The target is a DUF4145 domain-containing protein from Methanomicrobiaceae.

Target sequence: MPLTIDDFRRELGECLTRAEASGMTEITIRAGDLHKALSGCYGSNHRMPVCCSAMYQAMEIGDEIVKAPLKGRGANLYIRYHLPRPGAVERQENLRQVLPRSPEPQVFADLEYLMLRHPEYAALDQIRDLARATPATVVSICRTIAEHITRMVCTRQGIQVKRMTLDEMCGIVKAYEFLDSRALAYLNTLRIMGNKAVHAEAEFLEQDRIIICSILHEYLLAVLEEDLI

Starting minibinder sequence: MRRRRRRLFRLFSSFFERFDGDDLEELYRAYRKMYRELRYEIGRNGSPRSEFLLWIAYIFIRIIERILLRRFRRRRR

Modelled complex:
Amino acid sequence: MPLTIDDFRRELGECLTRAEASGMTEITIRAGDLHKALSGCYGSNHRMPVCCSAMYQAMEIGDEIVKAPLKGRGANLYIRYHLPRPGAVERQENLRQVLPRSPEPQVFADLEYLMLRHPEYAALDQIRDLARATPATVVSICRTIAEHITRMVCTRQGIQVKRMTLDEMCGIVKAYEFLDSRALAYLNTLRIMGNKAVHAEAEFLEQDRIIICSILHEYLLAVLEEDLI
Amino acid sequence: MRRRRRRLFRLFSSFFERFDGDDLEELYRAYRKMYRELRYEIGRNGSPRSEFLLWIAYIFIRIIERILLRRFRRRRR
């Protein structure tokens, strides 16, 4: 009888449940091992793609693809699953807490408040432009503000950055670990999206404005909370 | 509620879809590191702020993984 994706889903679920009951906080599953456990016939790979699909579809927040073959399916697909697995209620509750408030007016007010506490920022007038500018211009302005903030971080650490680009400074802050992981993640997002806006490499929508402004706000908070400027 | 959640995921997905595969891999690693460090901090000294940041990292990681998986499946046509 041919094995189905549901057969592999069931076997994987049982493996994760046993690991969780044992008190493990994570487990790495190799596709070849999962396939062998269910097929009973080592060396037969005719259901390996179905096995790999079940493994990819089972991924939740926090899970990692540790290793994947070149084409993404094969016995040497390794996925690390974090334990315990989130339940349906937990997944919904996490999502409910993530749903944004009506952020546009509040984000701009919060940004203005934070920047007024640091009047040395050259981009202060640009904050007022965020409310009126097109989405692409907002993305570009947020990049510029992030650049000024990052320059201040580097300068406070004694690094000469006067003519460095944002890309160069991102390398510096990463190499010297001036920023914690969340600040670095926000900065990279602002840099990459901002570069696309400057080069007109993407079409931007109204919702992009709100998202990038929110990421800038979180970057500013991360920097200020750690007294980096 | 279900419509709002689907719309929110669509908005974030649209945002991250603009990144090429190399950029998405870079951001994936960054938000994964953020998530791990926040989980460690919450285990020692949790706060509403830390939990909110963990949630942000959680949603971004999930969206990026879904985009990468979809693009991976498309290449295998």

Every structure and outcome described here is a computed prediction, and none comes from measurement.

## Variant 1: E26D

What happens when E26D shortens an acidic side chain in the binder's second helix?

Predicted binding is reduced, and the starting design remains the current lead. Binder Glu26 forms a salt bridge with target Arg191, whereas the variant cannot be placed reliably on the target. Aspartate keeps the charge but may lack the reach for that pairing.

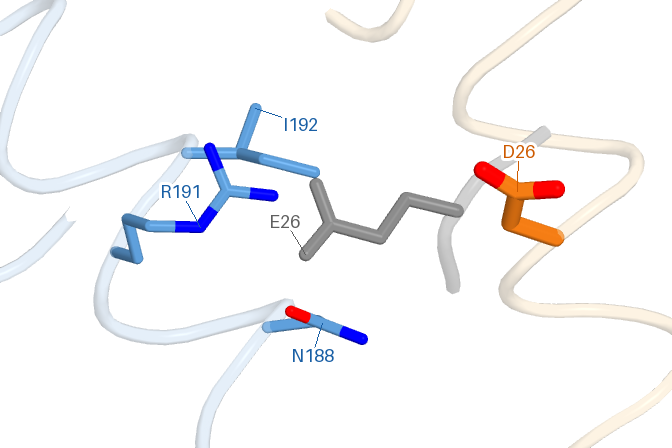
E26D is shown with the old side chain in gray, the new one in orange, and target Asn188, Arg191 and Ile192 in blue. These views use one predicted model apiece and draw its polar contacts as dashes; some don't hold up in repeat predictions, and the text doesn't count them.

## Variant 2: F15Y

How does the first helix take the hydroxyl added by F15Y?

The calculation strongly disfavors it, and the change is dropped. Binder Phe15 rests in a largely nonpolar patch made of target Thr189, Met193, Ile211, Ile212 and Ile215. With tyrosine, no dependable complex emerges, perhaps because the hydroxyl finds neither room nor a hydrogen-bonding partner.

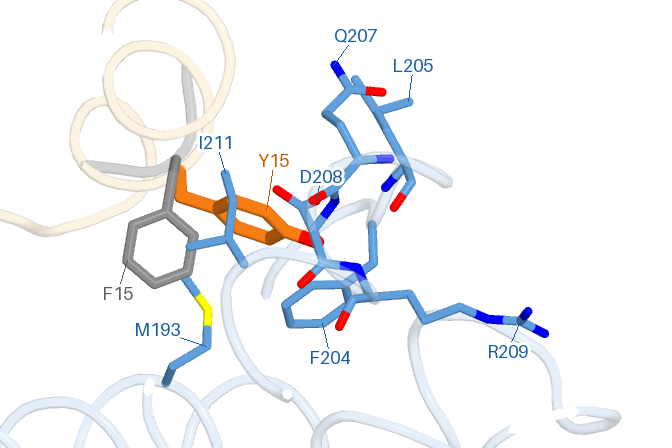
F15Y is overlaid on the earlier pose, near target Met193, Phe204, Asp208 and Ile211.

## Variant 3: Y31D

What follows when Y31D trades a second-helix aromatic ring for a short acid?

The variant is much less likely to bind, by the model, so the binder keeps Tyr31. That residue lies against target Ala185 and Tyr186 and hydrogen-bonds to Thr189. The variant's placement is uncertain, but aspartate would probably lose the packing and bring charge into a sheltered spot.

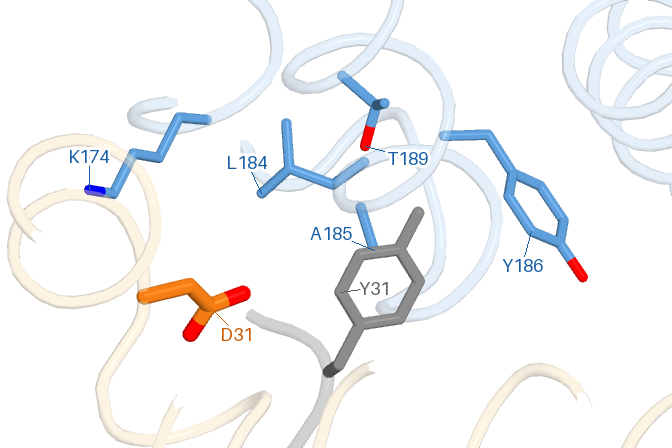
Y31D is overlaid on the earlier pose, beside target Ala185, Tyr186 and Thr189.

## Variant 4: M34K

What does a positive charge from M34K do in the second helix?

It is predicted to weaken binding greatly and is discarded. Binder Met34 leans on target Arg182 and Tyr186, while the lysine variant has no trustworthy bound arrangement. Repulsion from Arg182 and poorer nonpolar packing could both contribute.

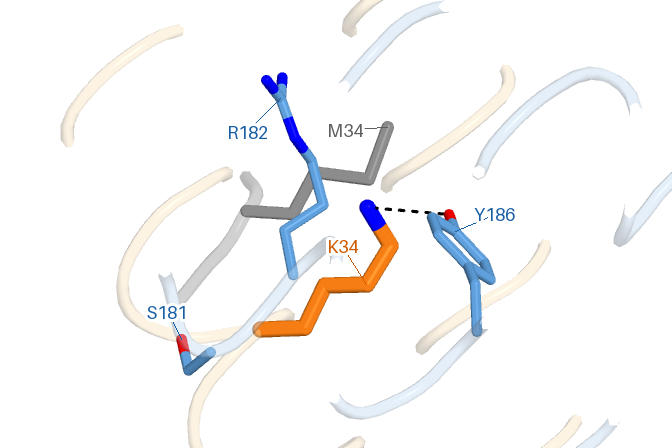
M34K appears with target Ser181, Arg182 and Tyr186.

## Variant 5: W55F

Does the smaller ring of W55F matter in the third helix?

Predicted binding is essentially unchanged, and the current lead stays. Binder Trp55 touches target Val98 and Leu99. With Phe55 the binder shifts, and the ring meets target Ile61, Leu95 and Val98, apparently exchanging one hydrophobic resting place for a comparable one.

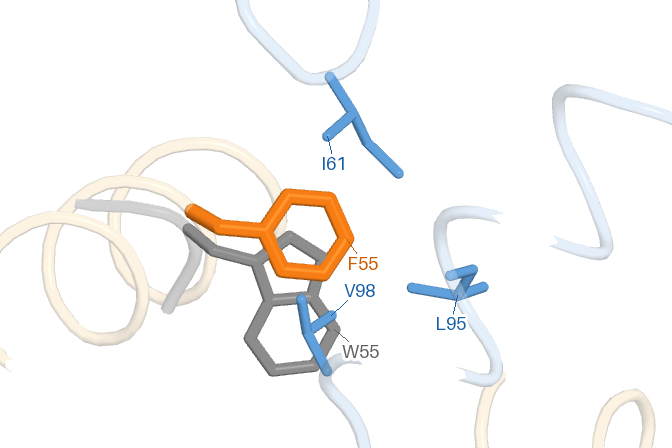
W55F is shown near target Ile61, Leu95 and Val98, with the old binder superposed on the new pose.

## Variant 6: A57Y

How does the third helix respond to the added bulk of A57Y?

Predicted binding is sharply reduced, so alanine stays. Binder Ala57 has no consistent contact with the target, and the variant yields no reliable complex, so contacts do not explain the result. A large ring might crowd the binder's own helices or the interface.

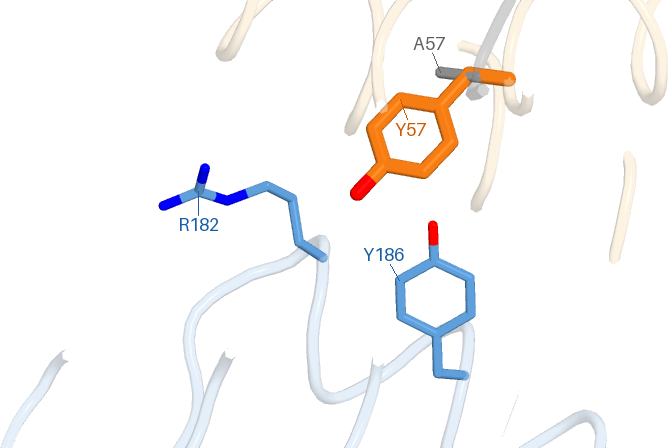
A57Y appears beside target Arg182 and Tyr186.

## Variant 7: M34E

What about a negative charge in the second helix, through M34E?

This is heavily disfavored by the calculation and is set aside. Glutamate could in principle pair with target Arg182, yet the model finds no convincing placement. Since both charges fare badly, the nonpolar packing of binder Met34 against target Arg182 and Tyr186 seems to be what counts.

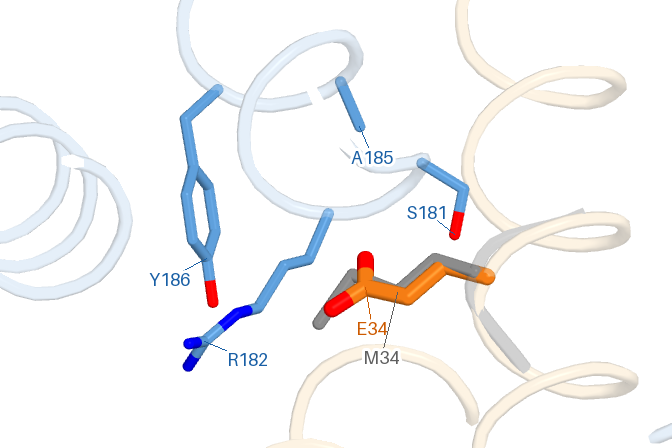
M34E is overlaid on the earlier pose, with target Ser181, Arg182, Ala185 and Tyr186.

## Variant 8: M34F

How does an aromatic ring fare at the same position, with M34F?

Predicted binding is improved, and this variant becomes the current lead. The binder shifts, and its Phe34 keeps methionine's contacts with target Arg182 and Tyr186 while adding Ser181 and Ala185. A broad, uncharged ring plausibly covers this stretch of target helix better, without the cost of burying a charge.

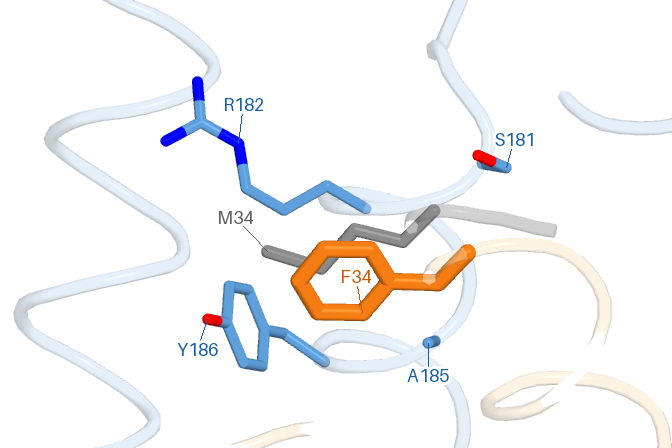
M34F is shown against target Ser181, Arg182, Ala185 and Tyr186.

## Variant 9: Y28I

What comes of Y28I, which puts a branched aliphatic side chain in the second helix?

The variant is about as likely to bind as the current lead, by the model, and is not adopted. The binder moves, but neither its Tyr28 nor the replacement isoleucine steadily engages the target, which may explain the tolerance.

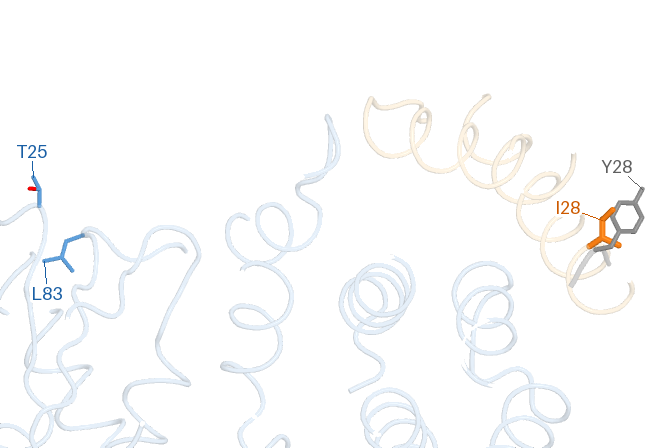
Y28I is drawn with target Thr25 and Leu83.

## Variant 10: E37D

What is the effect of shortening another second-helix acid, with E37D?

The change is predicted to strengthen binding and joins M34F in the current lead. Binder Asp37 hydrogen-bonds to target Ser181, just as glutamate does. The binder also repositions, bringing its Leu11 against target Ile211, so the shorter link may help by allowing a better overall seating.

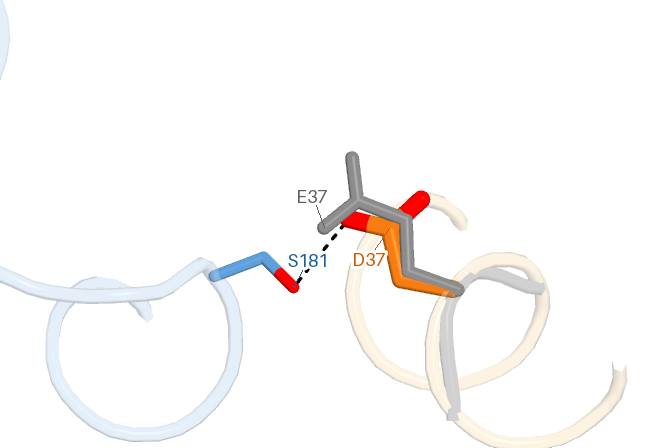
E37D is shown by target Ser181, with the old binder superposed on the new pose.

## Variant 11: F9P+L27S+L53F

How does F9P+L27S+L53F, with a change in each helix, turn out?

Predicted binding is greatly reduced, and none of the changes is kept. In the current lead, binder Phe9 has no stable target contact, Leu27 sits against target Asn188, Thr189 and Ile192, and Leu53 meets target Arg182. The variant cannot be docked with confidence. Proline may disrupt the first helix, serine may lose packing and phenylalanine may crowd its neighbors, but their effects cannot be separated.

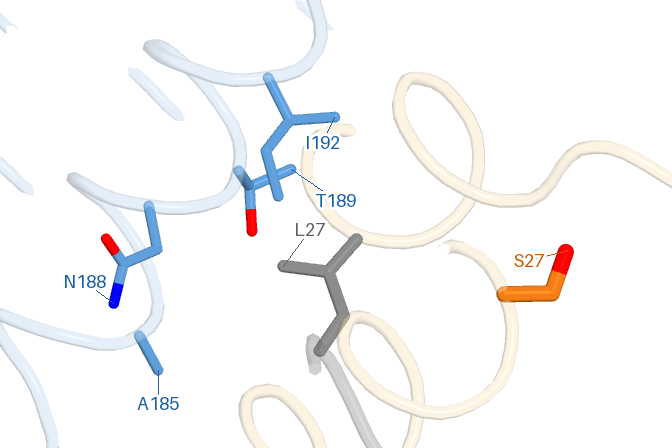
L27S is overlaid on the earlier pose, near target Ala185, Asn188, Thr189 and Ile192.

## Variant 12: L54N

What happens when L54N makes a third-helix position polar?

The design is far less likely to bind, by the model, so leucine stays. Neither side chain steadily touches the target, but the binder shifts and loses packing elsewhere: its Arg18 with target Leu205, its Asp23 with Ile192, and its Leu27 with Asn188. Binder Leu54 may support the fold that positions those residues.

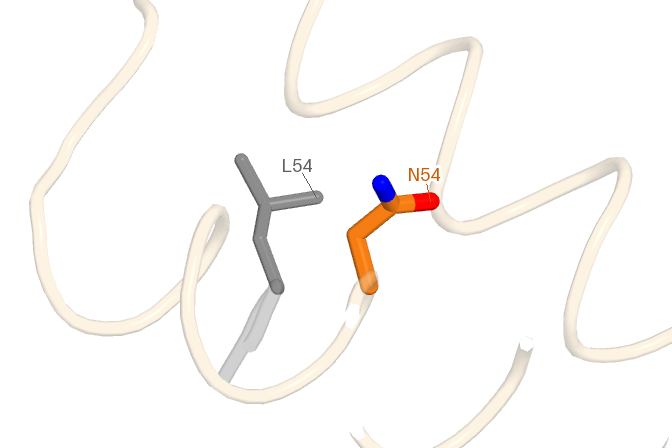
L54N is shown with no target residue near enough to draw.

## Variant 13: L53N

And what does the same substitution do next door, as L53N?

Predicted binding is about the same, and the current lead keeps Leu53. Binder Asn53 still contacts target Arg182 and adds a hydrogen bond to Tyr186, while a shift brings binder Phe52 against target Glu218. The cost of stripping water from the amide may offset these gains.

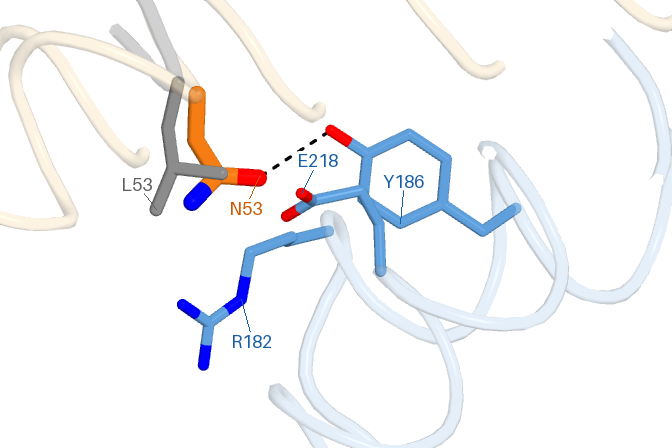
L53N is shown with target Arg182, Tyr186 and Glu218, the old binder superposed on the new pose.

## Variant 14: F15M

How does a flexible nonpolar chain compare with a first-helix ring, in F15M?

It is predicted to weaken binding substantially and is dropped. Binder Phe15 contacts target Thr189, Met193, Phe204, Ile211, Ile212 and Ile215, of which methionine retains only Met193 and Ile211. The binder shifts, and a new contact between its Phe19 and target Lys196 does not compensate. Together with F15Y, this suggests that the patch needs both a ring's shape and a wholly nonpolar side chain.

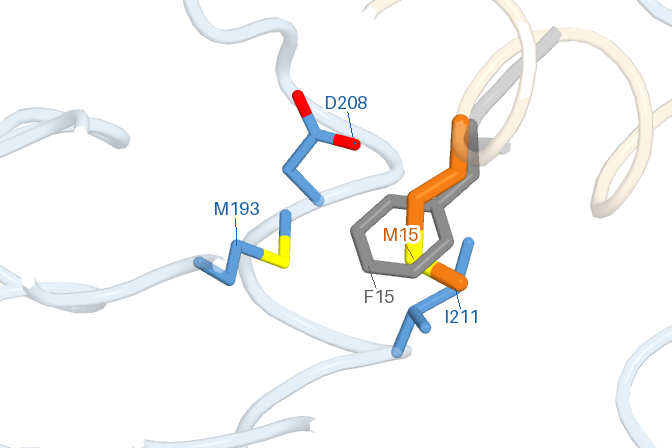
F15M is shown by target Met193, Asp208 and Ile211, with the old binder superposed on the new pose.

## Variant 15: F12L+L27Y+I56T

What results from F12L+L27Y+I56T, again spread across the three helices?

The calculation strongly disfavors the set, and the current lead stands. Binder Phe12 rests on target Ile211, binder Leu27 on Asn188, Thr189 and Ile192, and binder Ile56 only grazes target Tyr186. No credible complex is found for the variant. Tyrosine may be too large at position 27, but the smaller Leu12 or more polar Thr56 could also be responsible.

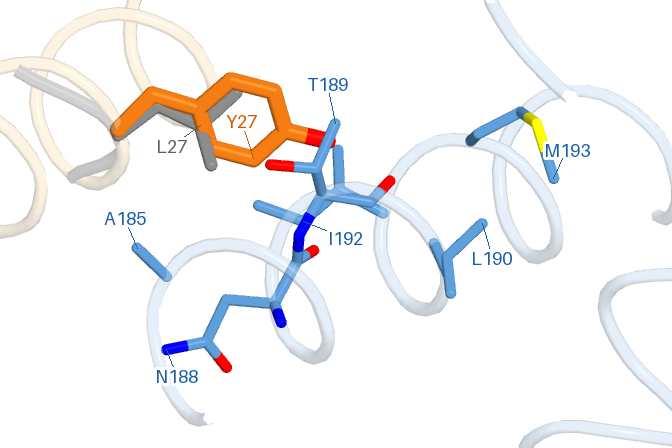
L27Y is overlaid on the earlier pose, near target Asn188, Thr189, Ile192 and Met193.

## Variant 16: L8A+R18K+A30L

What does L8A+R18K+A30L do across the first and second helices?

Predicted binding is improved, and all three changes enter the current lead. Binder Ala8 gives up leucine's faint touch on target Leu99 and Pro100. Binder Lys18 keeps arginine's salt bridge to target Asp208 and its packing with Phe204, but exchanges the Glu203 backbone hydrogen bond and Leu205 contact for packing against Met193 and Ala202. Binder Leu30 reaches target Asn188 as well as the Ala185 that alanine touches.

As the binder shifts, its Leu11 leaves target Ile211, its Phe34 leaves Ala185, and its Asp23 loses a salt bridge to Lys196. New packing at positions 18 and 30 may outweigh these losses, though no single change can be credited.

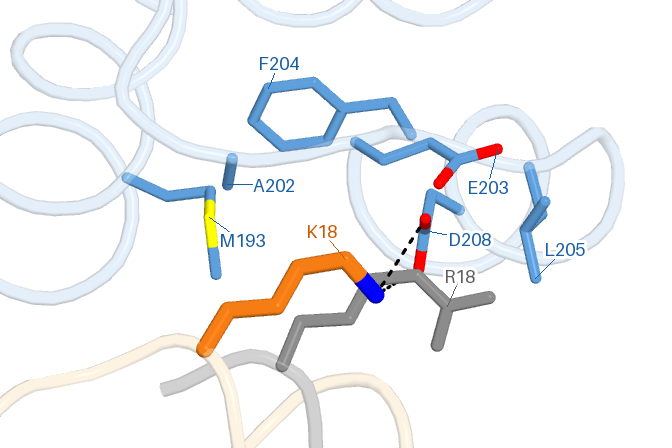
R18K appears with target Met193, Ala202, Glu203, Phe204, Leu205 and Asp208.

## The resulting design

The best design overall carries L8A+R18K+A30L+M34F+E37D and is far more likely to bind than the starting design, by the model.

Final sequence: MRRRRRRAFRLFSSFFEKFDGDDLEELYRLYRKFYRDLRYEIGRNGSPRSEFLLWIAYIFIRIIERILLRRFRRRRR

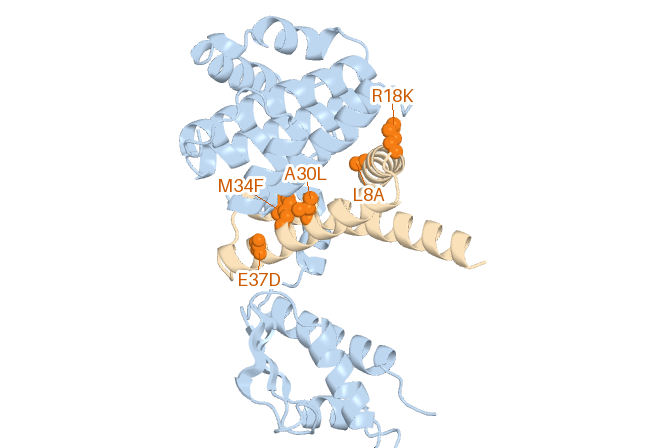
The whole final complex is shown with the target in pale blue, the binder in pale orange, and side chains that differ from the start as orange spheres.

## What this target wants

The predictions favor a nonpolar center with polar links around it. Binder position 15 prefers phenylalanine to tyrosine or methionine, against the target patch around Met193, Ile211, Ile212 and Ile215. Along the target helix from Ser181 to Ile192, they favor binder Tyr31 and an uncharged side chain at 34, with phenylalanine the best tried. Binder Leu27 and Leu30 extend that surface, although neither is tested alone.

At the edges, the favored design pairs binder Glu26 with target Arg191, binder Asp37 with Ser181, and binder Lys18 with Asp208. Length matters locally, since the longer acid is preferred at 26 and the shorter at 37.

Binder positions 28, 53 and 55 tolerate the single changes tried. The predictions argue against charge at 34, aspartate at 31, asparagine at 54 and a bulky ring at 57, even though the binder's Leu54 and Ala57 make no lasting contact with the target.